The target is a plasmid-derived single-stranded DNA-binding protein from Dyadobacter, or possibly one domain of it. The site is a patch of beta strands and neighbouring loops, where aromatic and aliphatic side chains sit among charged ones.

Target sequence: MQNLTIIGNLGDDAKQVDLKDWKPFLAFSVACTRKNKAGESLTQWYNCRTSNLALLEHLTKGKKLHISGRPDFSTFTDKDGEAKVSVNISVDRIDLI

The binder is an antibody Fv, and it starts as: VH: EVQLVQSGAEVKKPGESLKISCKGSGYTFTDYEMHWVRQAPGQRLEWMGSIDTKKGTTAYNQKFKDRFVFSLDTSVSTAYLQISSLKAEDTAVYYCARSERSSLAYWGQGTTVTVSS VL: DIQMTQSPSSVSASVGDRVTITCSASQGLWDLLNWYQQKPGKAPKLLIYHVKYLHSGVPSRFSGSGSGTDFTLTISSLQPEDFATYYCQYYWLSRATFGGGTKLEIK

Structure prediction before any mutation:
Amino acid sequence: MQNLTIIGNLGDDAKQVDLKDWKPFLAFSVACTRKNKAGESLTQWYNCRTSNLALLEHLTKGKKLHISGRPDFSTFTDKDGEAKVSVNISVDRIDLI
Amino acid sequence: EVQLVQSGAEVKKPGESLKISCKGSGYTFTDYEMHWVRQAPGQRLEWMGSIDTKKGTTAYNQKFKDRFVFSLDTSVSTAYLQISSLKAEDTAVYYCARSERSSLAYWGQGTTVTVSS
Amino acid sequence: DIQMTQSPSSVSASVGDRVTITCSASQGLWDLLNWYQQKPGKAPKLLIYHVKYLHSGVPSRFSGSGSGTDFTLTISSLQPEDFATYYCQYYWLSRATFGGGTKLEIK
Repeated sequence: MQNLTIIGNLGDDAKQVDLKDWKPFLAFSVACTRKNKAGESLTQWYNCRTSNLALLEHLTKGKKLHISGRPDFSTFTDKDGEAKVSVNISVDRIDLI
Repeated sequence: EVQLVQSGAEVKKPGESLKISCKGSGYTFTDYEMHWVRQAPGQRLEWMGSIDTKKGTTAYNQKFKDRFVFSLDTSVSTAYLQISSLKAEDTAVYYCARSERSSLAYWGQGTTVTVSS
Repeated sequence: DIQMTQSPSSVSASVGDRVTITCSASQGLWDLLNWYQQKPGKAPKLLIYHVKYLHSGVPSRFSGSGSGTDFTLTISSLQPEDFATYYCQYYWLSRATFGGGTKLEIK
């Protein structure tokens, strides 16, 4: 239905999340950095989860990843009153680069 | 039984430093993150940050990235919070708390810090 | 960091009342929302983890619900020992954020 593909770097080591009565998953954040017209660096963060627990010891801080999965978008207002977007990805595929 | 025991109350003057300890027992210390939480008198709980007890990797709330340092001595199953250049607004109770399943299930008794001139 | 907004900031209620406390997250990050109870001079205690699961030893009169950014703690029949301050907290990737708290007082 919807698919988002990104290439970015892990912000920190992935963590296993264990839930009562549910299958566990790995949680991690991915940073994608680009430059705007003024040459300033802009970073978009993506909040990811995968059911593939075997990746835990491979998903370490700074690793470069190619990710595709199903996005979920939400909006919020930051402390300065600016509207921001939060992006969650239920990962279908991860490739370490 | 999981227990977190913190060091005793501190009375300090502005500009001084202090180091609060949090000793964990009843579990494998390096298997769980340690979090630090502050509560000023009559105020809400404020998350200060966390430390990975195996790797020593820290995550700080932006508000506490200056003057506040988390550290460990895994040989004695102890986490530390060091506060330098104390200010009157640092007067608070400081809690350590251990993570479990993305929640803070176990808490220390709190360390009361009073900073006054 | 994620912002958490609790309401109301205080509630006056009588023993036996049904009490509802709400919490709104600034972002919809998976259902990793927890609830804590704190009595004066004491450390917080975990009540509910991951929206709806009771922590060990928590009475069944406590329940949690919600999804996305909006969450609710309910006490079905208030007891004398339930007068305390309640905090929601969102937990993600070794980071946590507490709501502002709701003080539950005797009417």

All structures and outcomes here come from computation, not experiment. Numbering runs sequentially along each chain, without an antibody numbering scheme. Each mutant is made from, and compared with, the best design so far, called the baseline.

At the start, heavy-chain D52 and K55 form salt bridges with target K15 and D13. The light chain supplies most other contacts: CDR-L1 lies against target R49, F76 and N88, CDR-L2 against L19 and K20, and CDR-L3 around A27.

How does heavy-chain E33K with light-chain W30Q change predicted affinity? It probably lowers it. The mutant cannot be placed reliably on the target, so its contacts are unknown. In the baseline, W30 rests against target R49, N88 and I89, while E33 grazes target K15. Losing a large ring and putting a positive charge near a lysine could both hurt.

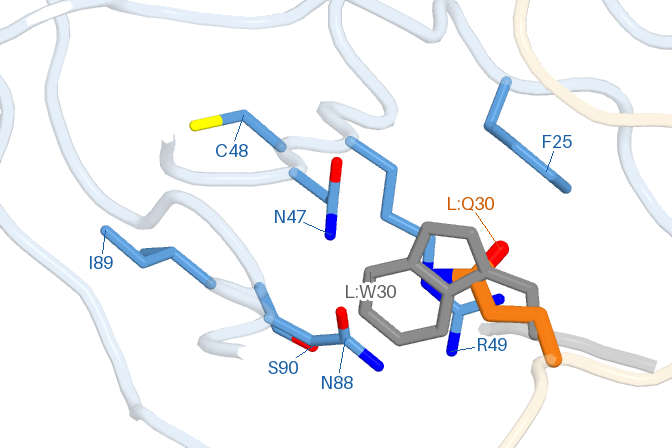
Light-chain W30Q, laid onto the baseline pose near target R49, N88 and I89, with the old side chain gray, the new one orange and target residues blue. Throughout, dashed lines are the polar contacts of just the one model drawn; the text follows the consensus of the predictions, so the two can differ.

Is predicted binding worse or better with heavy-chain S102A and light-chain L32Y? Worse. Both original residues just brush target V17, and L32 also skims L19. The mutant has no dependable pose. Tyrosine may be too bulky here, but its effect cannot be separated from the alanine's.

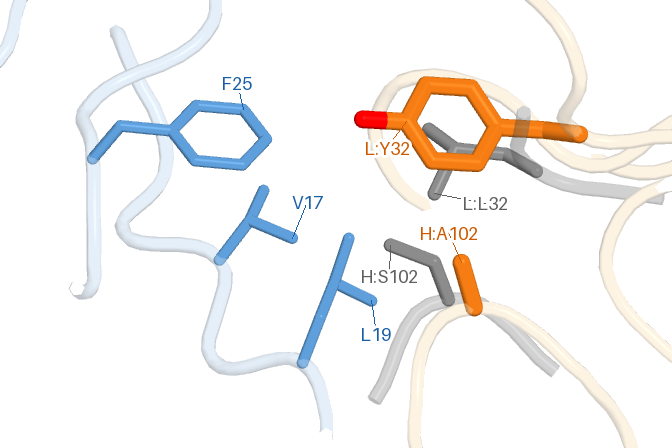
Light-chain L32Y and heavy-chain S102A beside target V17, L19 and F25.

Is light-chain W30Y expected to increase affinity? Yes, a large increase is expected. This CDR-L1 residue trades target N88 and I89 for W22 and F25, keeping its contact with R49 and adding a hydrogen bond to it. Light-chain L32 settles against target L19, and light-chain H50 hydrogen-bonds to the backbone of K20, though some contacts with target D18, N47 and N88 go. The smaller ring seems to fit among the target's aromatics while letting neighbouring loops close in. W30Y joins the baseline.

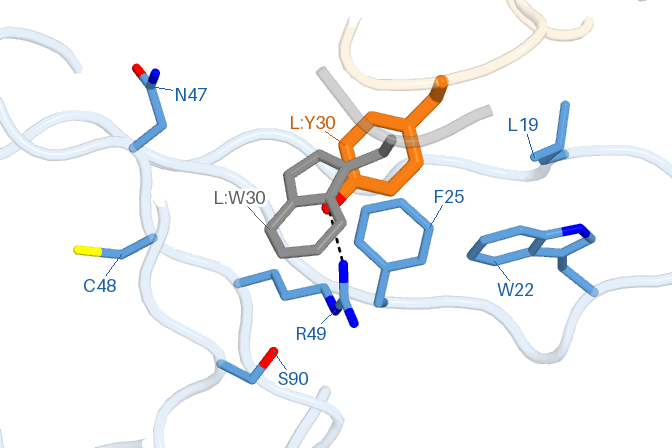
Light-chain W30Y among target L19, W22, F25 and R49.

Would heavy-chain S103T with light-chain D31P/Y53F be classed as affinity-enhancing, affinity-reducing or neutral? Affinity-enhancing, by prediction. D31 only grazes target L19, whereas P31 nestles against both L19 and W22. Proline's nonpolar ring plausibly suits those neighbours better than a carboxylate, and it may stiffen the loop. F53 keeps the contact with target K20 but gives up the tyrosine's hydrogen bond to D21. Heavy-chain position 103 makes no lasting contact either way. Credit cannot be assigned to any one edit, and all three are carried forward.

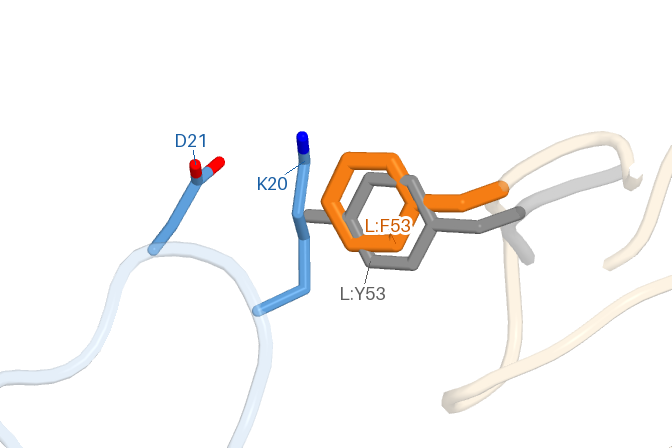
Light-chain Y53F beside target K20 and D21.

What does light-chain Q27A/F53E do to predicted affinity? It probably lowers it sharply. A27 still meets target F76, but E53 hardly reaches K20, and light-chain Y49 and H50 lose their hold on that lysine too. A glutamate might seem a natural partner, yet no salt bridge appears. The likely lesson is that K20 offers its hydrocarbon stem, which a ring covers better.

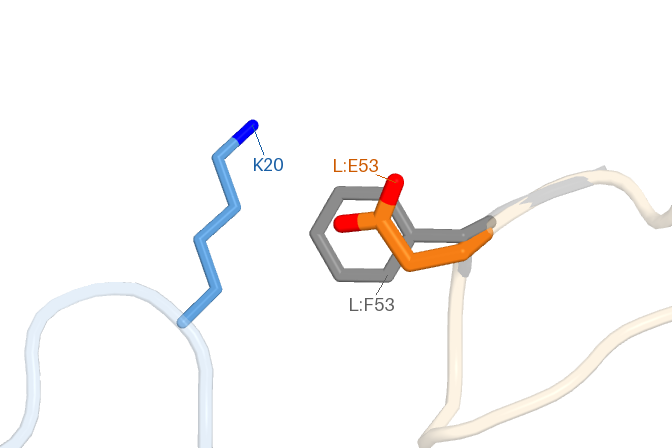
Light-chain F53E near target K20, with the baseline binder laid onto the mutant's pose.

Does light-chain Y30W/P31D/F53H make modelled binding worse or better? Much worse. The pose moves, and W30 returns to target R49, N88 and I89, leaving W22 and F25. D31 only skims L19 and W22. H53 keeps K20 and adds a hydrogen bond to D21, but the mutant as a whole seems to pay for loosening CDR-L1 from the hydrophobic patch.

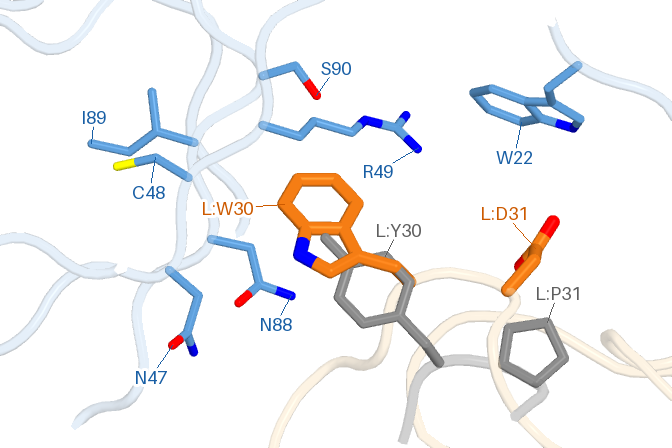
Light-chain Y30W/P31D with target W22, R49, N88 and I89.

Should heavy-chain D52T with light-chain F53V raise affinity? No, a large decrease is expected. Threonine cannot replace the salt bridge from CDR-H2 to target K15. V53 still touches target K20, but light-chain Y49 and H50 no longer rest against it. Either the lost charge pair or the thinner cover over K20 could be responsible.

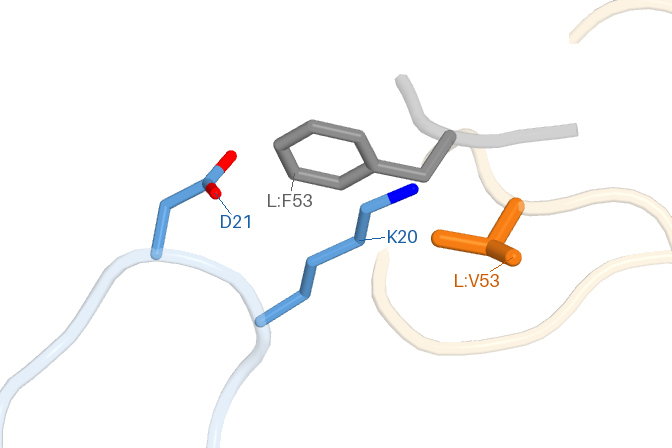
Light-chain F53V next to target K20 and D21.

In which class does heavy-chain K55Y with light-chain H50W/W92V fall? Strongly affinity-reducing, as modelled. No trustworthy pose emerges. The edits remove the lysine that pairs with target D13, the histidine that bonds to the K20 backbone, and the tryptophan that covers V17 and A27. Any of these losses could matter.

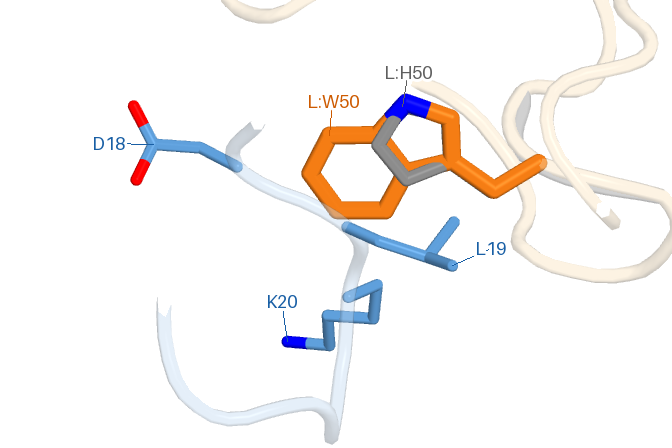
Light-chain H50W, laid onto the baseline pose beside target D18, L19 and K20.

How is affinity predicted to respond to heavy-chain D52W with light-chain L32W/H50I? It probably falls a long way. The mutant's position is uncertain. Tryptophan cannot form D52's salt bridge with target K15, and isoleucine's side chain cannot make H50's hydrogen bond. A large ring at position 32 may also crowd target L19.

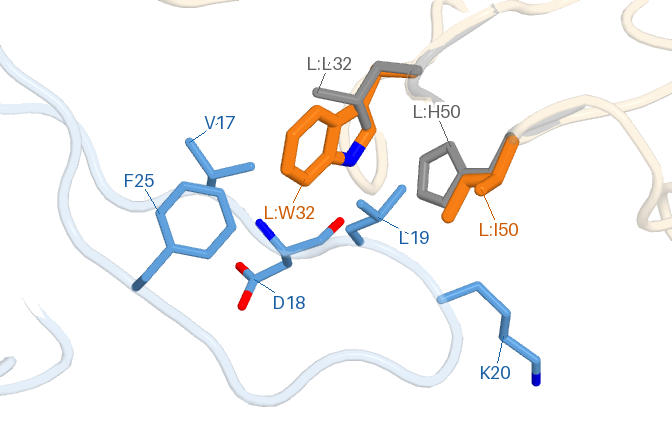
Light-chain L32W/H50I, laid onto the baseline pose near target V17, L19, K20 and F25.

Is binding computed to be worse or better with heavy-chain E33Q and light-chain Y49E/H50I? Far worse. Again there is no reliable pose to inspect. In the baseline, E33 forms a salt bridge with target K15, while framework residue Y49 and its neighbour H50 lie against target K20. Disturbing the partners of both lysines together may be the problem.

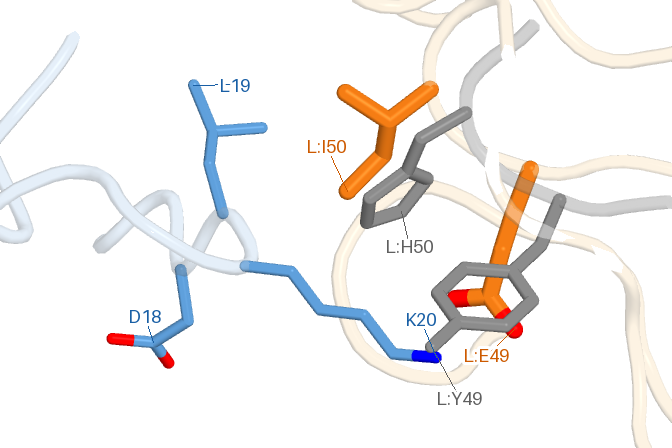
Light-chain Y49E/H50I alongside target D18, L19 and K20.

Is an affinity increase expected from light-chain Y30W alone? No, a large decrease is expected. Tryptophan touches the same target W22, F25 and R49 as tyrosine does, and the only contact lost is light-chain H50 resting against K20. That explains little of so large a drop. Still, this isolated reversal confirms the predicted preference for tyrosine, perhaps a matter of fit.

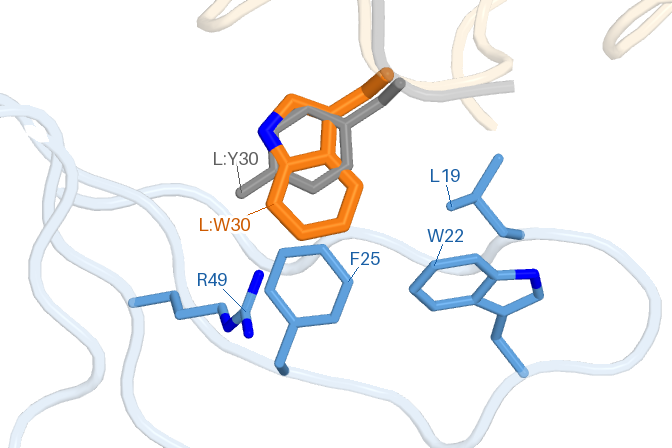
Light-chain Y30W with target L19, W22, F25 and R49.

Does light-chain G28K/L32T count as enhancing, reducing or neutral? It is predicted to enhance affinity. G28 has no steady partner, and K28 only brushes target S74. T32 keeps the leucine's contact with target L19, while light-chain W92 gains F25. A smaller residue at 32 might let that tryptophan settle further in, though neither edit is tested alone. Both enter the baseline.

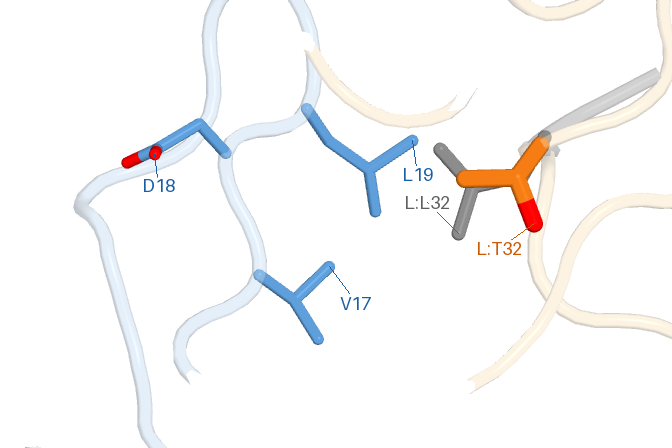
Light-chain L32T beside target V17, D18 and L19.

How does light-chain P31S/Y49D/H50F affect predicted affinity? It probably cuts it severely. The mutant cannot be positioned with confidence. Serine offers target L19 and W22 less nonpolar surface than proline, aspartate replaces a ring at the edge of K20, and phenylalanine lacks histidine's hydrogen-bonding nitrogens. All three edits fall along the same target loop.

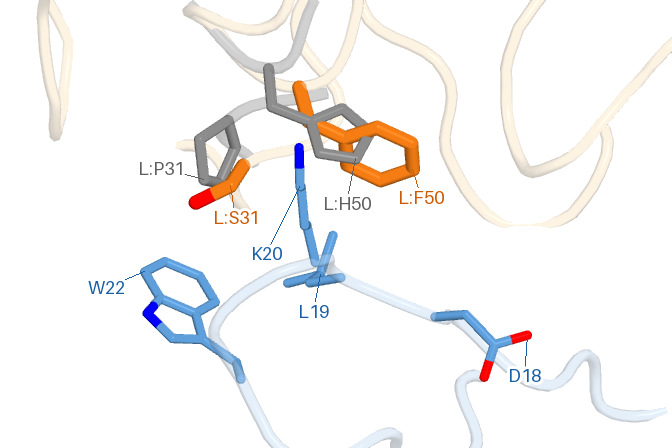
Light-chain P31S/H50F near target L19, K20 and W22.

Worse or better in the model: light-chain Y49R? Much worse. Y49 by now only grazes target K20, and arginine makes no steady contact. Yet light-chain T32 and H50 both lose target L19, and H50 loses its backbone hydrogen bond to K20. A new contact between light-chain Q3 and target K79 does not compensate. The tyrosine may support its neighbours, or arginine may repel K20. Either way, a residue with little direct contact can matter greatly.

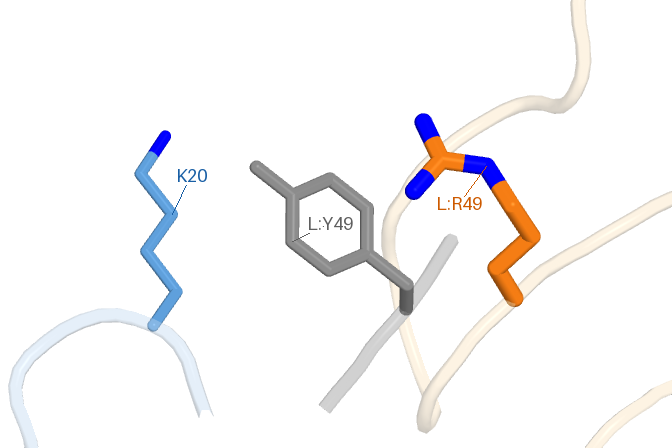
Light-chain Y49R near target K20.

Is heavy-chain E100Y expected to strengthen binding? No, essentially no change is expected. Neither side chain at this CDR-H3 position makes lasting contact with the target, which probably explains the indifference. The baseline keeps E100.

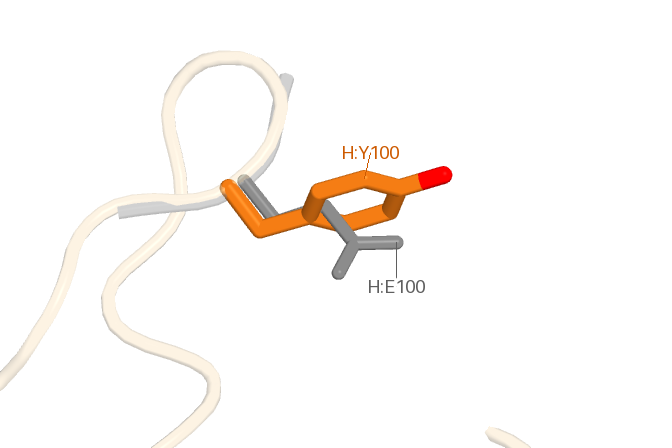
Heavy-chain E100Y, with no target residue close enough to be drawn.

How would light-chain P31V/T32V be classified? As strongly affinity-reducing, by prediction. The valines preserve their predecessors' contacts, V31 with target L19 and W22 and V32 with L19. However, light-chain Y30 loses both W22 and F25. Proline's backbone restraint or threonine's hydroxyl may help hold CDR-L1 in shape, something hydrophobicity alone would not supply.

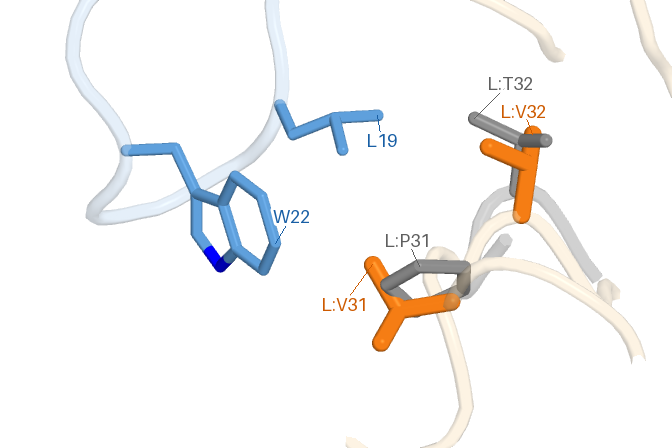
Light-chain P31V/T32V against target L19 and W22.

Which way does light-chain F53Q/W92H/L93I move predicted affinity? Probably down. Q53 scarcely reaches target K20. H92 gives up the tryptophan's contacts with target V17, F25 and A27 and merely skims S29 and N47, while I93 keeps K15 and A27 and adds F28. The binder shifts, breaking the hydrogen bonds from light-chain H50 to K20 and S94 to K15. Heavy-chain T57 gains a hydrogen bond to target D13, but heavy-chain D52 now sits near that like charge. Losing both large rings is a plausible cause.

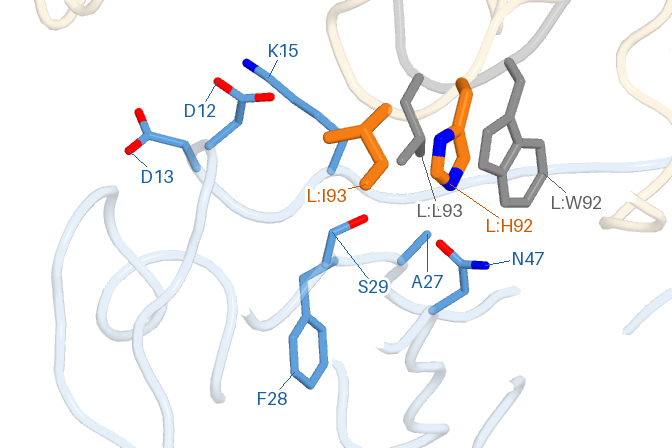
Light-chain W92H/L93I near target K15, A27, F28, S29 and N47.

Is predicted binding worse or better with light-chain Q27W/Y30W/P31Y? Far worse. The pose changes and new contacts appear. W27 adds target S74 and S86 to F76, light-chain K28 forms a salt bridge with target D72, and W30 leaves W22 and F25 for the area around R49 and N88. Y31 abandons L19 and W22 for V17, F25 and A27, the very residues that light-chain W92 loses. The added bulk appears to displace a better arrangement.

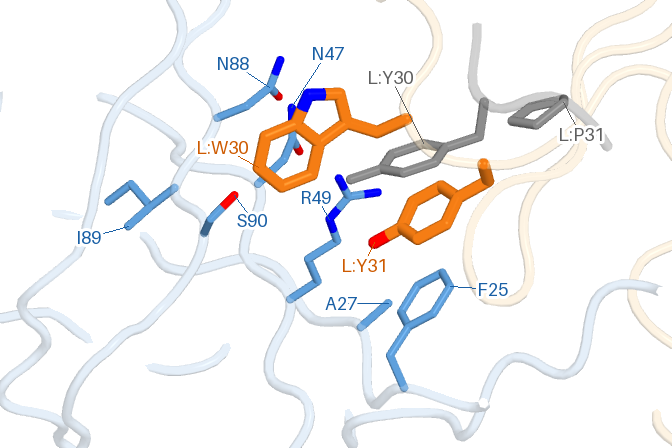
Light-chain Y30W/P31Y with target F25, A27, R49 and N88.

The best design overall is the baseline reached with G28K/L32T. It carries heavy-chain S103T and light-chain G28K/W30Y/D31P/L32T/Y53F, has a confidently modelled interface, and is predicted to bind far better than the start.

Final sequence: VH: EVQLVQSGAEVKKPGESLKISCKGSGYTFTDYEMHWVRQAPGQRLEWMGSIDTKKGTTAYNQKFKDRFVFSLDTSVSTAYLQISSLKAEDTAVYYCARSERSTLAYWGQGTTVTVSS VL: DIQMTQSPSSVSASVGDRVTITCSASQKLYPTLNWYQQKPGKAPKLLIYHVKFLHSGVPSRFSGSGSGTDFTLTISSLQPEDFATYYCQYYWLSRATFGGGTKLEIK

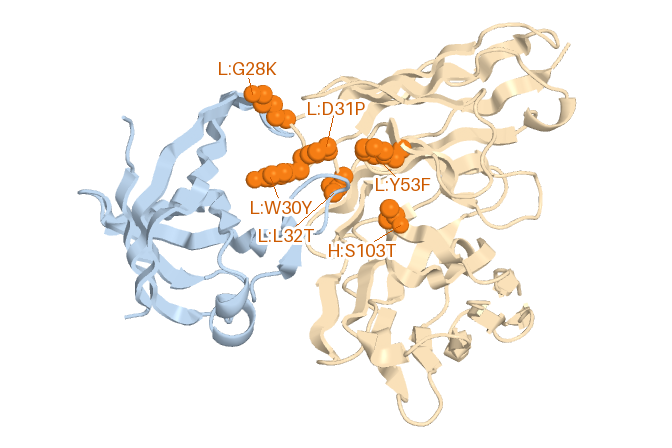
The whole final complex, with the target pale blue, the binder pale orange and the side chains that differ from the start as orange spheres.

So what does this target want? The predictions favor a closely fitted light-chain surface over target V17, L19, W22, F25 and A27. Tyrosine at light-chain 30, against W22 and F25, has the clearest support. Beside it they favor proline at 31 and a compact threonine at 32, both against L19, though these arrive with other edits. Tryptophan at light-chain 92 covers V17, F25 and A27, and Q27 rests on target F76.

Around target K20, the predictions favor rings: light-chain F53 against the side chain, H50 hydrogen-bonded to the backbone, and Y49 in support. Charge pairing belongs at the heavy chain, with acidic E33 and D52 facing target K15 and basic K55 facing D13, although none of these is changed alone. Light-chain L93 and S94 add contact and a hydrogen bond at K15.

The things to avoid, by these predictions, are tryptophan at light-chain 30 and arginine at 49. With less certainty, since the evidence comes from combined edits, the same goes for large rings at light-chain 31 or 32, acids at 49 or 53, replacing H50 or W92, and removing the heavy chain's salt bridges.